The target was a UPF0033 domain-containing protein from Bacillota.

Target sequence: MSKAYKLDVRGLSCPEPVIRVKKALETNKGGLTVLADSFVAAENIRRLVGTLGYQCKTDTNADDEFVLTITKEV

Starting nanobody, numbered sequentially rather than by an antibody scheme: QVQLQESGGGLVQPGGSLRLSCAASGFTFSSYDMYWVRQAPEKGLEWVSTIEAKNGNTYYKDSVKGRFTVSRDNAKNTLYLQMNSLKPEDAAQYYCARRDDEDESAFYRGQGTQVTVSS

The predicted pose of the binder on its target:
Amino acid sequence: MSKAYKLDVRGLSCPEPVIRVKKALETNKGGLTVLADSFVAAENIRRLVGTLGYQCKTDTNADDEFVLTITKEV
Amino acid sequence: QVQLQESGGGLVQPGGSLRLSCAASGFTFSSYDMYWVRQAPEKGLEWVSTIEAKNGNTYYKDSVKGRFTVSRDNAKNTLYLQMNSLKPEDAAQYYCARRDDEDESAFYRGQGTQVTVSS
Repeated sequence: MSKAYKLDVRGLSCPEPVIRVKKALETNKGGLTVLADSFVAAENIRRLVGTLGYQCKTDTNADDEFVLTITKEV
Repeated sequence: QVQLQESGGGLVQPGGSLRLSCAASGFTFSSYDMYWVRQAPEKGLEWVSTIEAKNGNTYYKDSVKGRFTVSRDNAKNTLYLQMNSLKPEDAAQYYCARRDDEDESAFYRGQGTQVTVSS
């Protein structure tokens, strides 16, 4: 059972978070876990991965940071 | 043109409940993911909940999970937020929001509705 790749895009200005996620999915086609620090970044990532055929579950952690769970659509 | 109008806010005691509504017009409501965000005094906007258009999936800020329920009625072009077990920290101006198709960093929102929680 392989672990999901974890990607941290906090502190990055747009469009860098989206670029990093797209690049990471090229080598991690099964999905990613992404940590982001703004709603706008999280939503841009969700929209991107949706166009690539992935589901994206959005959660927050105790510090109000966004934890995005990206998996292949069934 | 996109219009969003929130209502249903008010004064409630801790542990109480409120149901917020958001009337949408000027766009095909059923085609858009919708969001609730809130703003307390001297704080930035804070995401509360998402409901997806495509699959109806819902997501919540950790601190409201189990207490808040987002839903939509596409026949009435209305978004709802059922807020139970309200806490003082939930007091804020609440807005419904829709993504701006032309600017990925922007969202449409209404005027908001005030939720006040006091003992």

All structures and effects on binding described here were computed, not measured.

## Design 1: Y59W and D103N

The Y59W, D103N variant's predicted binding paralleled that of the starting nanobody. In the binder's CDR2, Y59 had rested against target residues K57 and T58, and the larger tryptophan kept that contact while also reaching the target's R46. Position 103, in CDR3, had no consistent partner as either aspartate or asparagine. Neither mutation was kept.

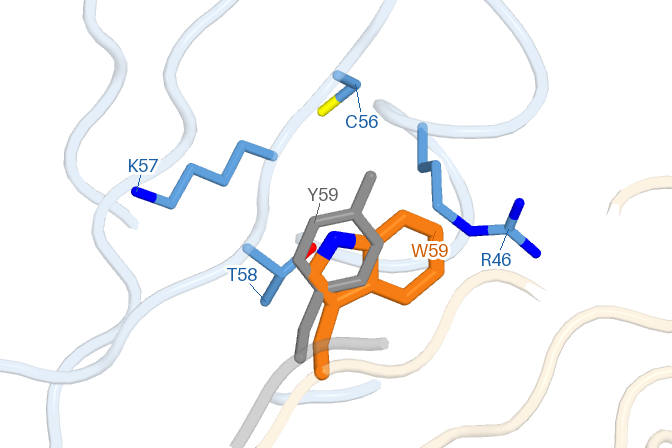
Y59W beside target residues R46, C56, K57 and T58, with the old side chain in gray, the new one in orange and the target's residues in blue. Only one of the repeated predictions is pictured each time, with dashes for its possible hydrogen bonds; only those that persist from model to model count as bonds in the text.

## Design 2: Y59W and E102K

Once Y59W and E102K were in the sequence, predicted affinity was about the same. This time W59 lay against the target's R46 and K57. E102K reversed a charge in CDR3, but neither side chain steadily engaged the target, which may be why the reversal was tolerated. The starting nanobody remained the best design so far.

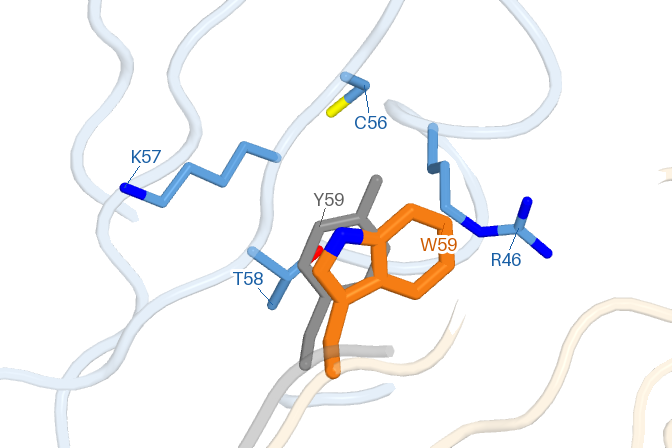
Y59W in the second design, with target residues R46, C56, K57 and T58.

## Design 3: Y59W

Engineered into the starting nanobody alone, Y59W preserved modelled binding. The tryptophan covered the target's K57 and T58, just as tyrosine had. Elsewhere, the binder's E104 picked up a salt bridge to the target's R47, but there was no overall gain and the mutation was set aside.

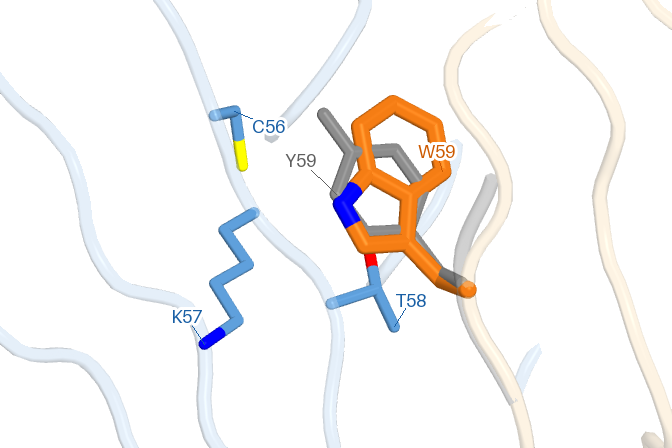
Y59W next to target residues C56, K57 and T58.

## Design 4: D33A

With D33A, predicted binding was diminished. D33, in CDR1, had formed a salt bridge with R46 on a target helix, and alanine has neither the charge nor the reach to replace it. The variant could not be placed on the target with confidence, so the lost charge pair is a likely cause rather than an observed one. The aspartate stayed.

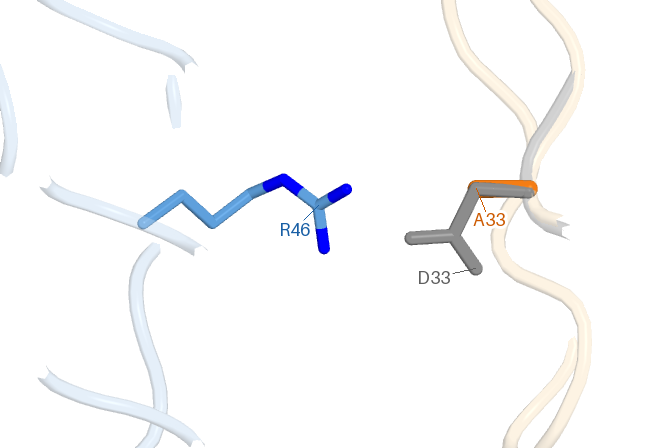
D33A laid onto the starting design's pose, with the target's R46.

## Design 5: Y59G and F107Y

Y59G with F107Y seemed to hurt binding in the predictions, and no reliable complex emerged. Glycine removed the CDR2 ring that had covered the target's K57 and T58. In CDR3, tyrosine added a polar hydroxyl to a ring that had nestled against the target's F39 and E43. Either change could have been responsible, and both were dropped.

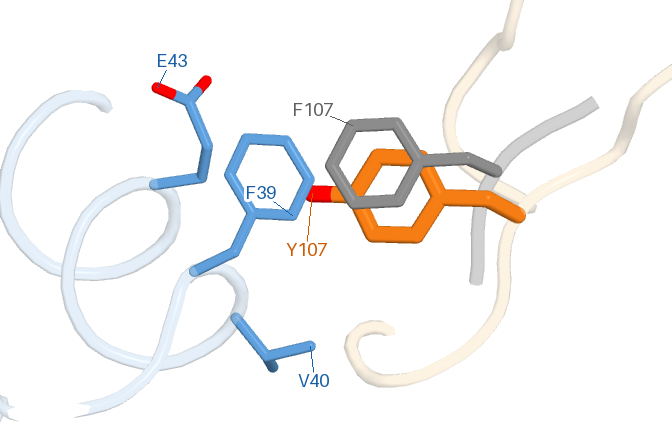
F107Y with target residues F39, V40 and E43.

## Design 6: D33W and S105M

The D33W, S105M variant was predicted to underperform the starting nanobody by a wide margin. A bulky, neutral ring replaced the CDR1 aspartate that had paired with the target's R46, while a long methionine replaced a CDR3 serine that had only grazed the target's V40. The binding mode became uncertain. D33A made position 33 the natural suspect, though S105M may have added to the loss.

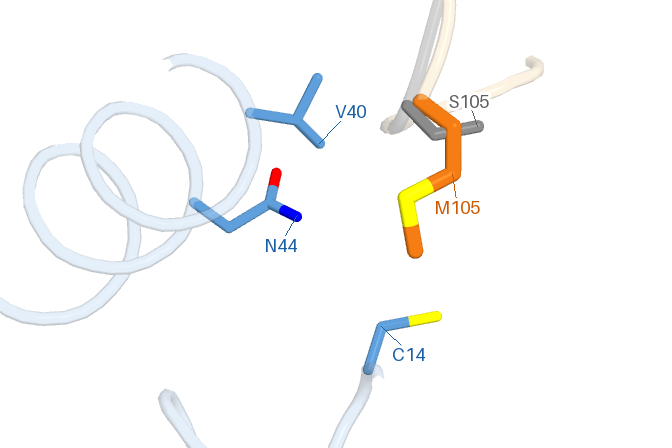
S105M laid onto the starting design's pose, near target residues C14, V40 and N44.

## Design 7: E104R

With E104R in the sequence, computed affinity was essentially unchanged. This CDR3 glutamate had only brushed the target's V40 and N44, and arginine did the same while also skimming R47. Such light contact probably explains why the charge mattered so little here. The mutation was not carried forward.

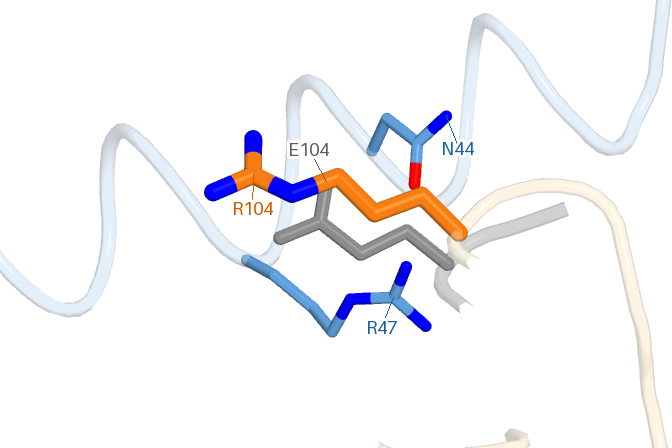
E104R beside target residues N44 and R47.

## Design 8: Y35L and E102K

Built into the starting nanobody, Y35L and E102K greatly tightened predicted binding, making this the best design so far. Y35, in CDR1, had pressed against the target's F39 and E43 and hydrogen-bonded to E43 and R46. Leucine kept the packing and gave up the hydrogen bonds. Meanwhile, other binder residues gained partners: framework residue V37 met the target's F39, T50 hydrogen-bonded to its E43, and Y59 reached its R46.

A plausible reading is that the smaller side chain let the surfaces settle together, and that a better fit outweighed the lost hydrogen bonds. K102 still had no stable contact, which points toward Y35L, but the leucine was not tested alone. Both mutations were carried forward.

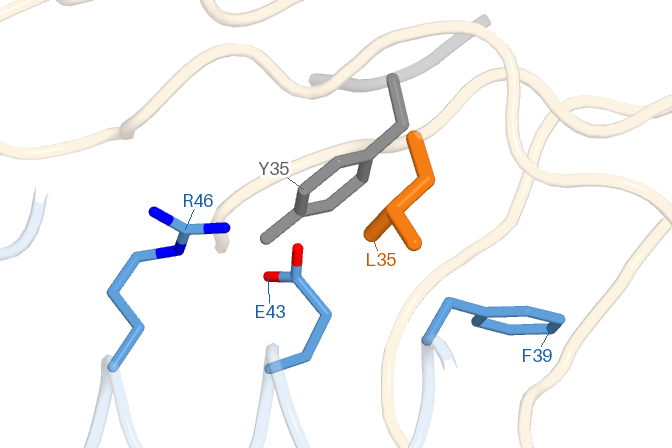
Y35L with target residues F39, E43 and R46.

## Design 9: E104Y

E104Y appeared to hurt modelled binding badly. In the best design so far, E104 now sat against the target's N44 and shared a backbone hydrogen bond with it. The tyrosine variant had no dependable placement on the target. A rigid ring may have disturbed this more closely engaged stretch of CDR3, whereas the tolerated arginine was flexible and had been tried when the contact was looser. Glutamate was retained.

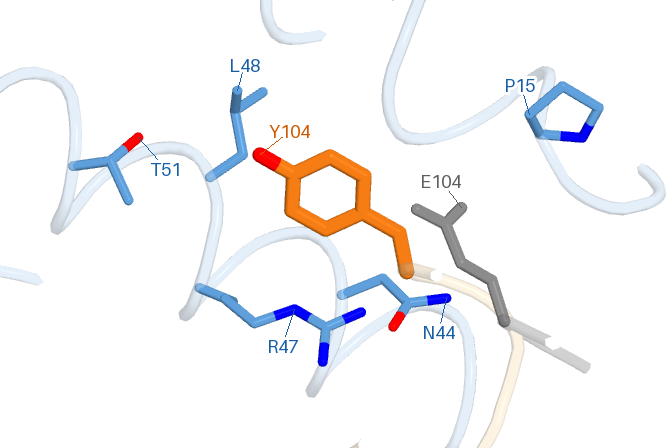
E104Y among target residues P15, N44, R47, L48 and T51.

## Design 10: L35N and E52R

The L35N, E52R variant's predicted binding fell far short of the best design so far. E52, in CDR2, had formed a salt bridge with the target's R46, so arginine would set one positive charge against another. L35N put a polar amide where leucine had touched the target's F39 and E43. Both are plausible liabilities, but the mutations came together and gave no trustworthy structure, so neither could be singled out.

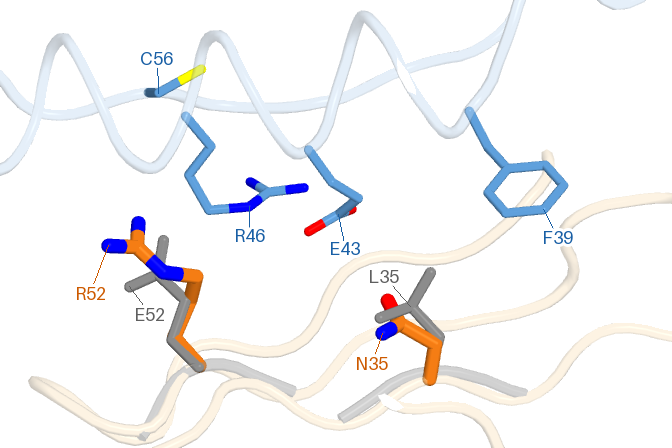
E52R and L35N laid onto the earlier design's pose, with target residues F39, E43, R46 and C56.

## Design 11: L35N and F107W

Once L35N and F107W were in place, expected affinity was much lower. N35 still touched the target's F39 and made a hydrogen bond to E43. In CDR3, F107 had spanned the target's F39, V40 and E43, but the larger tryptophan reached only F39.

The binder also lost T50's hydrogen bond to E43 and Y59's contact with R46, and a new salt bridge from its D101 to the target's R47 did not compensate. Together, the mutations seem to have loosened the fit gained in design 8. Neither was kept.

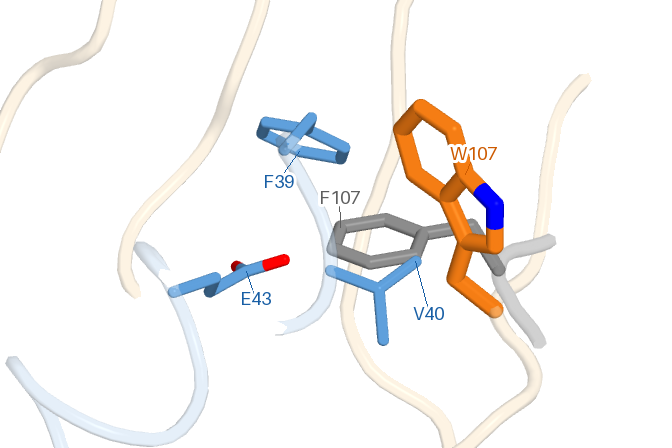
F107W beside target residues F39, V40 and E43.

## Design 12: T50D and F107M

Engineered into the best design so far, T50D and F107M sharply loosened predicted binding, leaving no convincing complex. T50, in CDR2, had hydrogen-bonded to the target's E43, and an aspartate there would be expected to repel that glutamate. Methionine, meanwhile, replaced the flat ring against the target's F39, V40 and E43 with a flexible chain. The loss could have come from either or both.

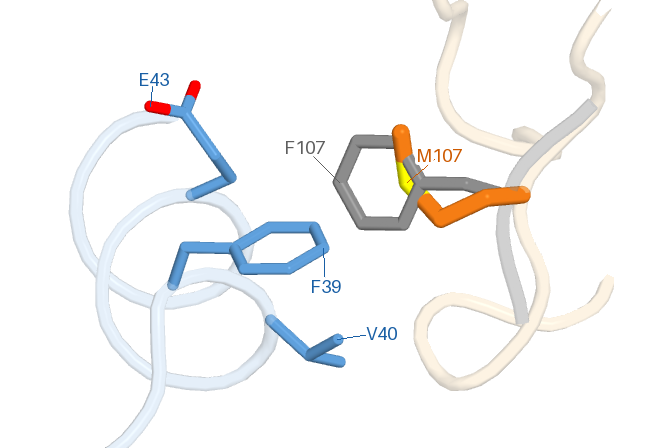
F107M laid onto the earlier design's pose, with target residues F39, V40 and E43.

## Design 13: T50V

For the T50V mutant, computed binding was greatly diminished. Valine is nearly the same size and shape as threonine, but has a methyl group in place of the hydroxyl, so it cannot offer the same hydrogen bond to the target's E43. Although the variant's position on the target was unresolved, so large an effect from so small a change suggests that the hydroxyl was important. Threonine stayed.

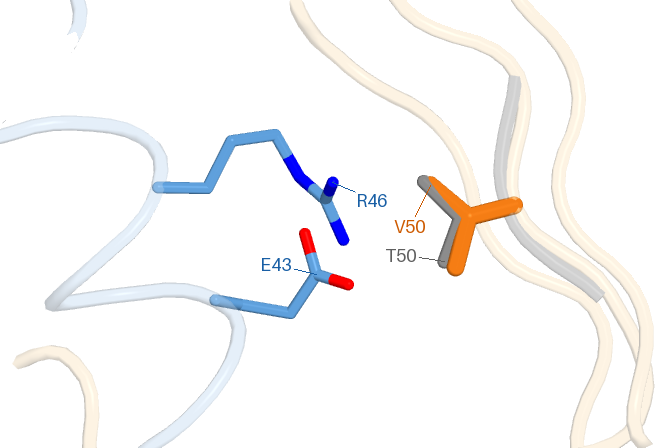
T50V laid onto the earlier design's pose, next to target residues E43 and R46.

## Design 14: D103I and E104F

D103I with E104F looked very damaging to predicted binding. Neighboring acidic residues in CDR3 became hydrophobic, and no clear binding mode remained. D103 had lacked a steady partner, while E104 had leaned on the target's N44 and made a backbone hydrogen bond there. The result echoed E104Y and fits a poor tolerance for aromatic rings at 104, although D103I could also have altered the loop.

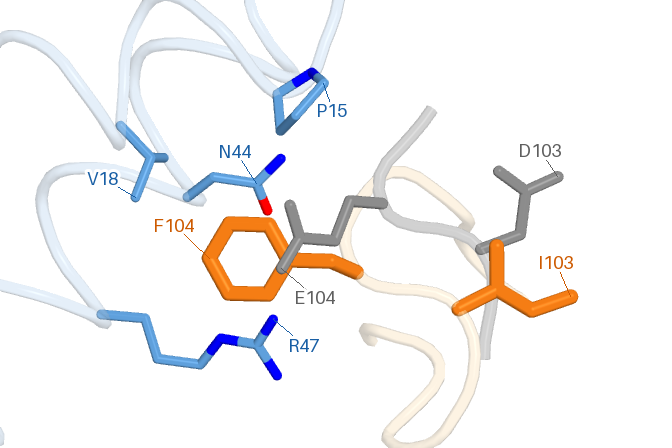
E104F and D103I with target residues P15, V18, N44 and R47.

## Design 15: T50W and E52V

The T50W, E52V variant's modelled binding badly underperformed the best design so far. These CDR2 mutations removed both the hydroxyl that had bonded to the target's E43 and the carboxylate that had paired with its R46. The complex could not be modelled reliably, but hydrophobic side chains would be poor partners for that charged patch, and tryptophan may also have been too large. Both were discarded.

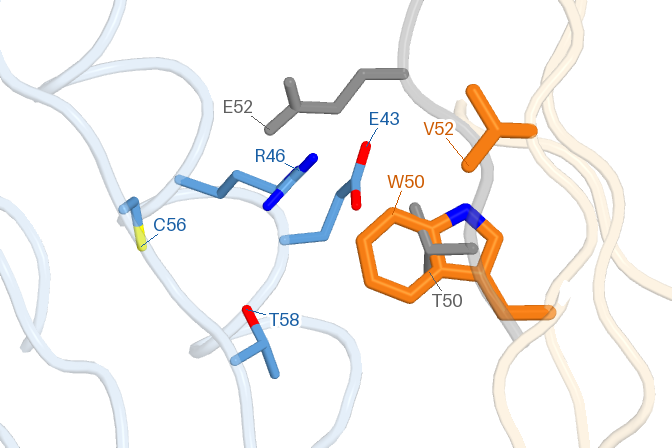
T50W and E52V near target residues E43, R46, C56 and T58.

## Design 16: L35Y and A53S

With L35Y and A53S in the sequence, predicted affinity was far lower. The restored tyrosine regained its hydrogen bonds to the target's E43 and R46, but the binder's V37 lost contact with F39, T50 lost its bond to E43, and Y59 no longer reached R46. Position 53, in CDR2, had no lasting contact before or after.

This reversed the contact changes of design 8 even though K102 was still present. It strengthened the case for leucine at 35, although an effect of A53S could not be excluded.

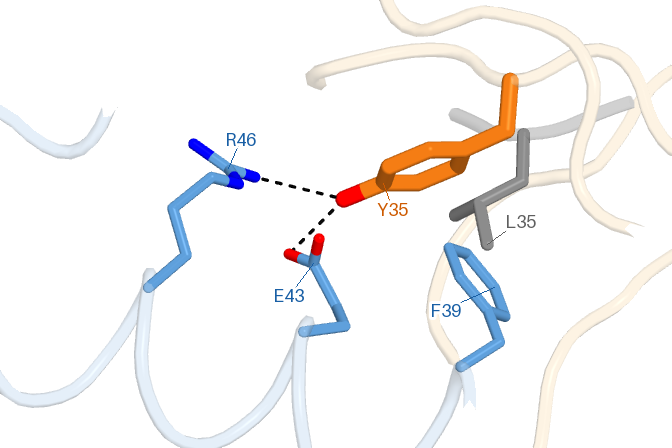
L35Y with target residues F39, E43 and R46.

## Design 17: D33Q

Introduced into the best design so far, D33Q greatly weakened predicted binding and left the binder's placement in doubt. The contacts did not explain this. In this background, D33 no longer formed its salt bridge with the target's R46 and instead sat near the like-charged E43, so a neutral amide might have seemed harmless. Even so, every variant that replaced this CDR1 aspartate fared worse, and it was retained.

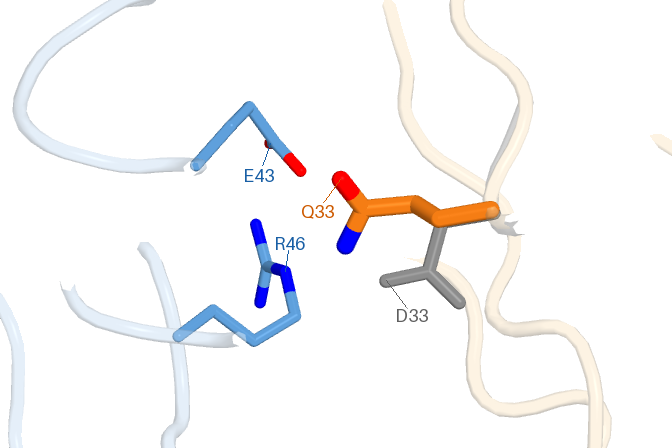
D33Q laid onto the earlier design's pose, beside target residues E43 and R46.

## Design 18: Y59W

Y59W, now alongside L35 and K102, seemed to help binding in the predictions and was kept. Y59 had lain against the target's R46, K57 and T58, with a hydrogen bond to the backbone of C56. Tryptophan gave up that bond and the R46 contact to spread along the strand formed by C56, K57 and T58. The binder's E104 also gained a contact with the target's C14.

The same mutation had made no real difference in the starting nanobody. Perhaps the broader ring only became useful after the interface had resettled, a reminder that a mutation's value depends on the sequence around it.

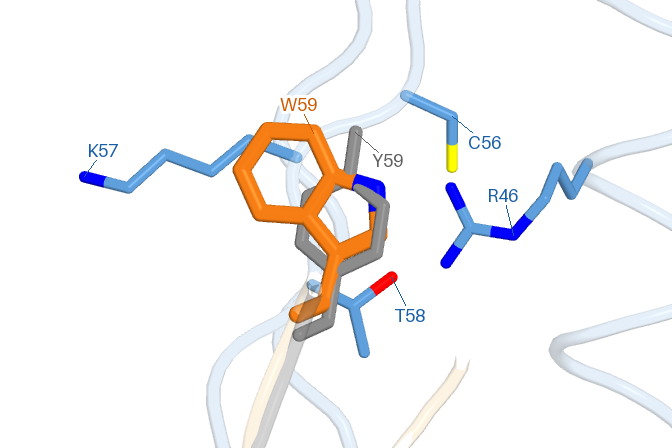
Y59W with target residues R46, C56, K57 and T58.

## What this target wants from a binder

The best design overall was design 18, carrying Y35L, Y59W and E102K. It was predicted to bind far better than the starting nanobody, with moderate confidence in the modelled interface.

Final sequence: QVQLQESGGGLVQPGGSLRLSCAASGFTFSSYDMLWVRQAPEKGLEWVSTIEAKNGNTWYKDSVKGRFTVSRDNAKNTLYLQMNSLKPEDAAQYYCARRDDKDESAFYRGQGTQVTVSS

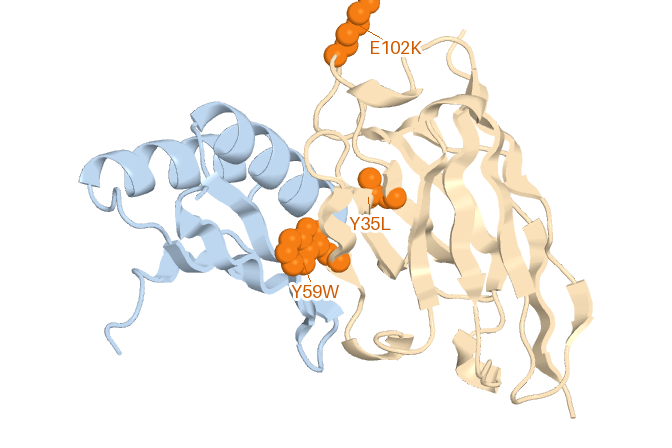
The whole final complex, with the target in pale blue, the binder in pale orange and the side chains that differ from the start as orange spheres.

The predictions favored a close hydrophobic fit around the target's F39, supplied by the binder's L35, V37, W47 and F107. Designs with leucine at 35 did better than those with bulkier tyrosine or polar asparagine. Phenylalanine looked safest at 107, though its replacements were only tried alongside other mutations. Along the target's C56 to T58 strand, an aromatic ring at binder position 59 was favored, with tryptophan ahead once L35 and K102 were present.

The charged helical surface called for polar partners: a small hydroxyl-bearing side chain at binder position 50 for the target's E43, and probably an acid at 52 for its R46. Aspartate was also preferred at 33, for reasons the final contacts left unclear. The binder's R99 and E104 engaged the target's N44, and framework lysines K61 and K65 paired with the target's D64 and D59, although of these only E104 was ever varied.

The predictions argued against removing the hydroxyl at 50, replacing D33, or putting an aromatic ring at 104. Paired mutations also cautioned against a negative charge at 50 or a positive one at 52. Overall, they favored side chains that let the whole interface fit together, even at the cost of an individual hydrogen bond.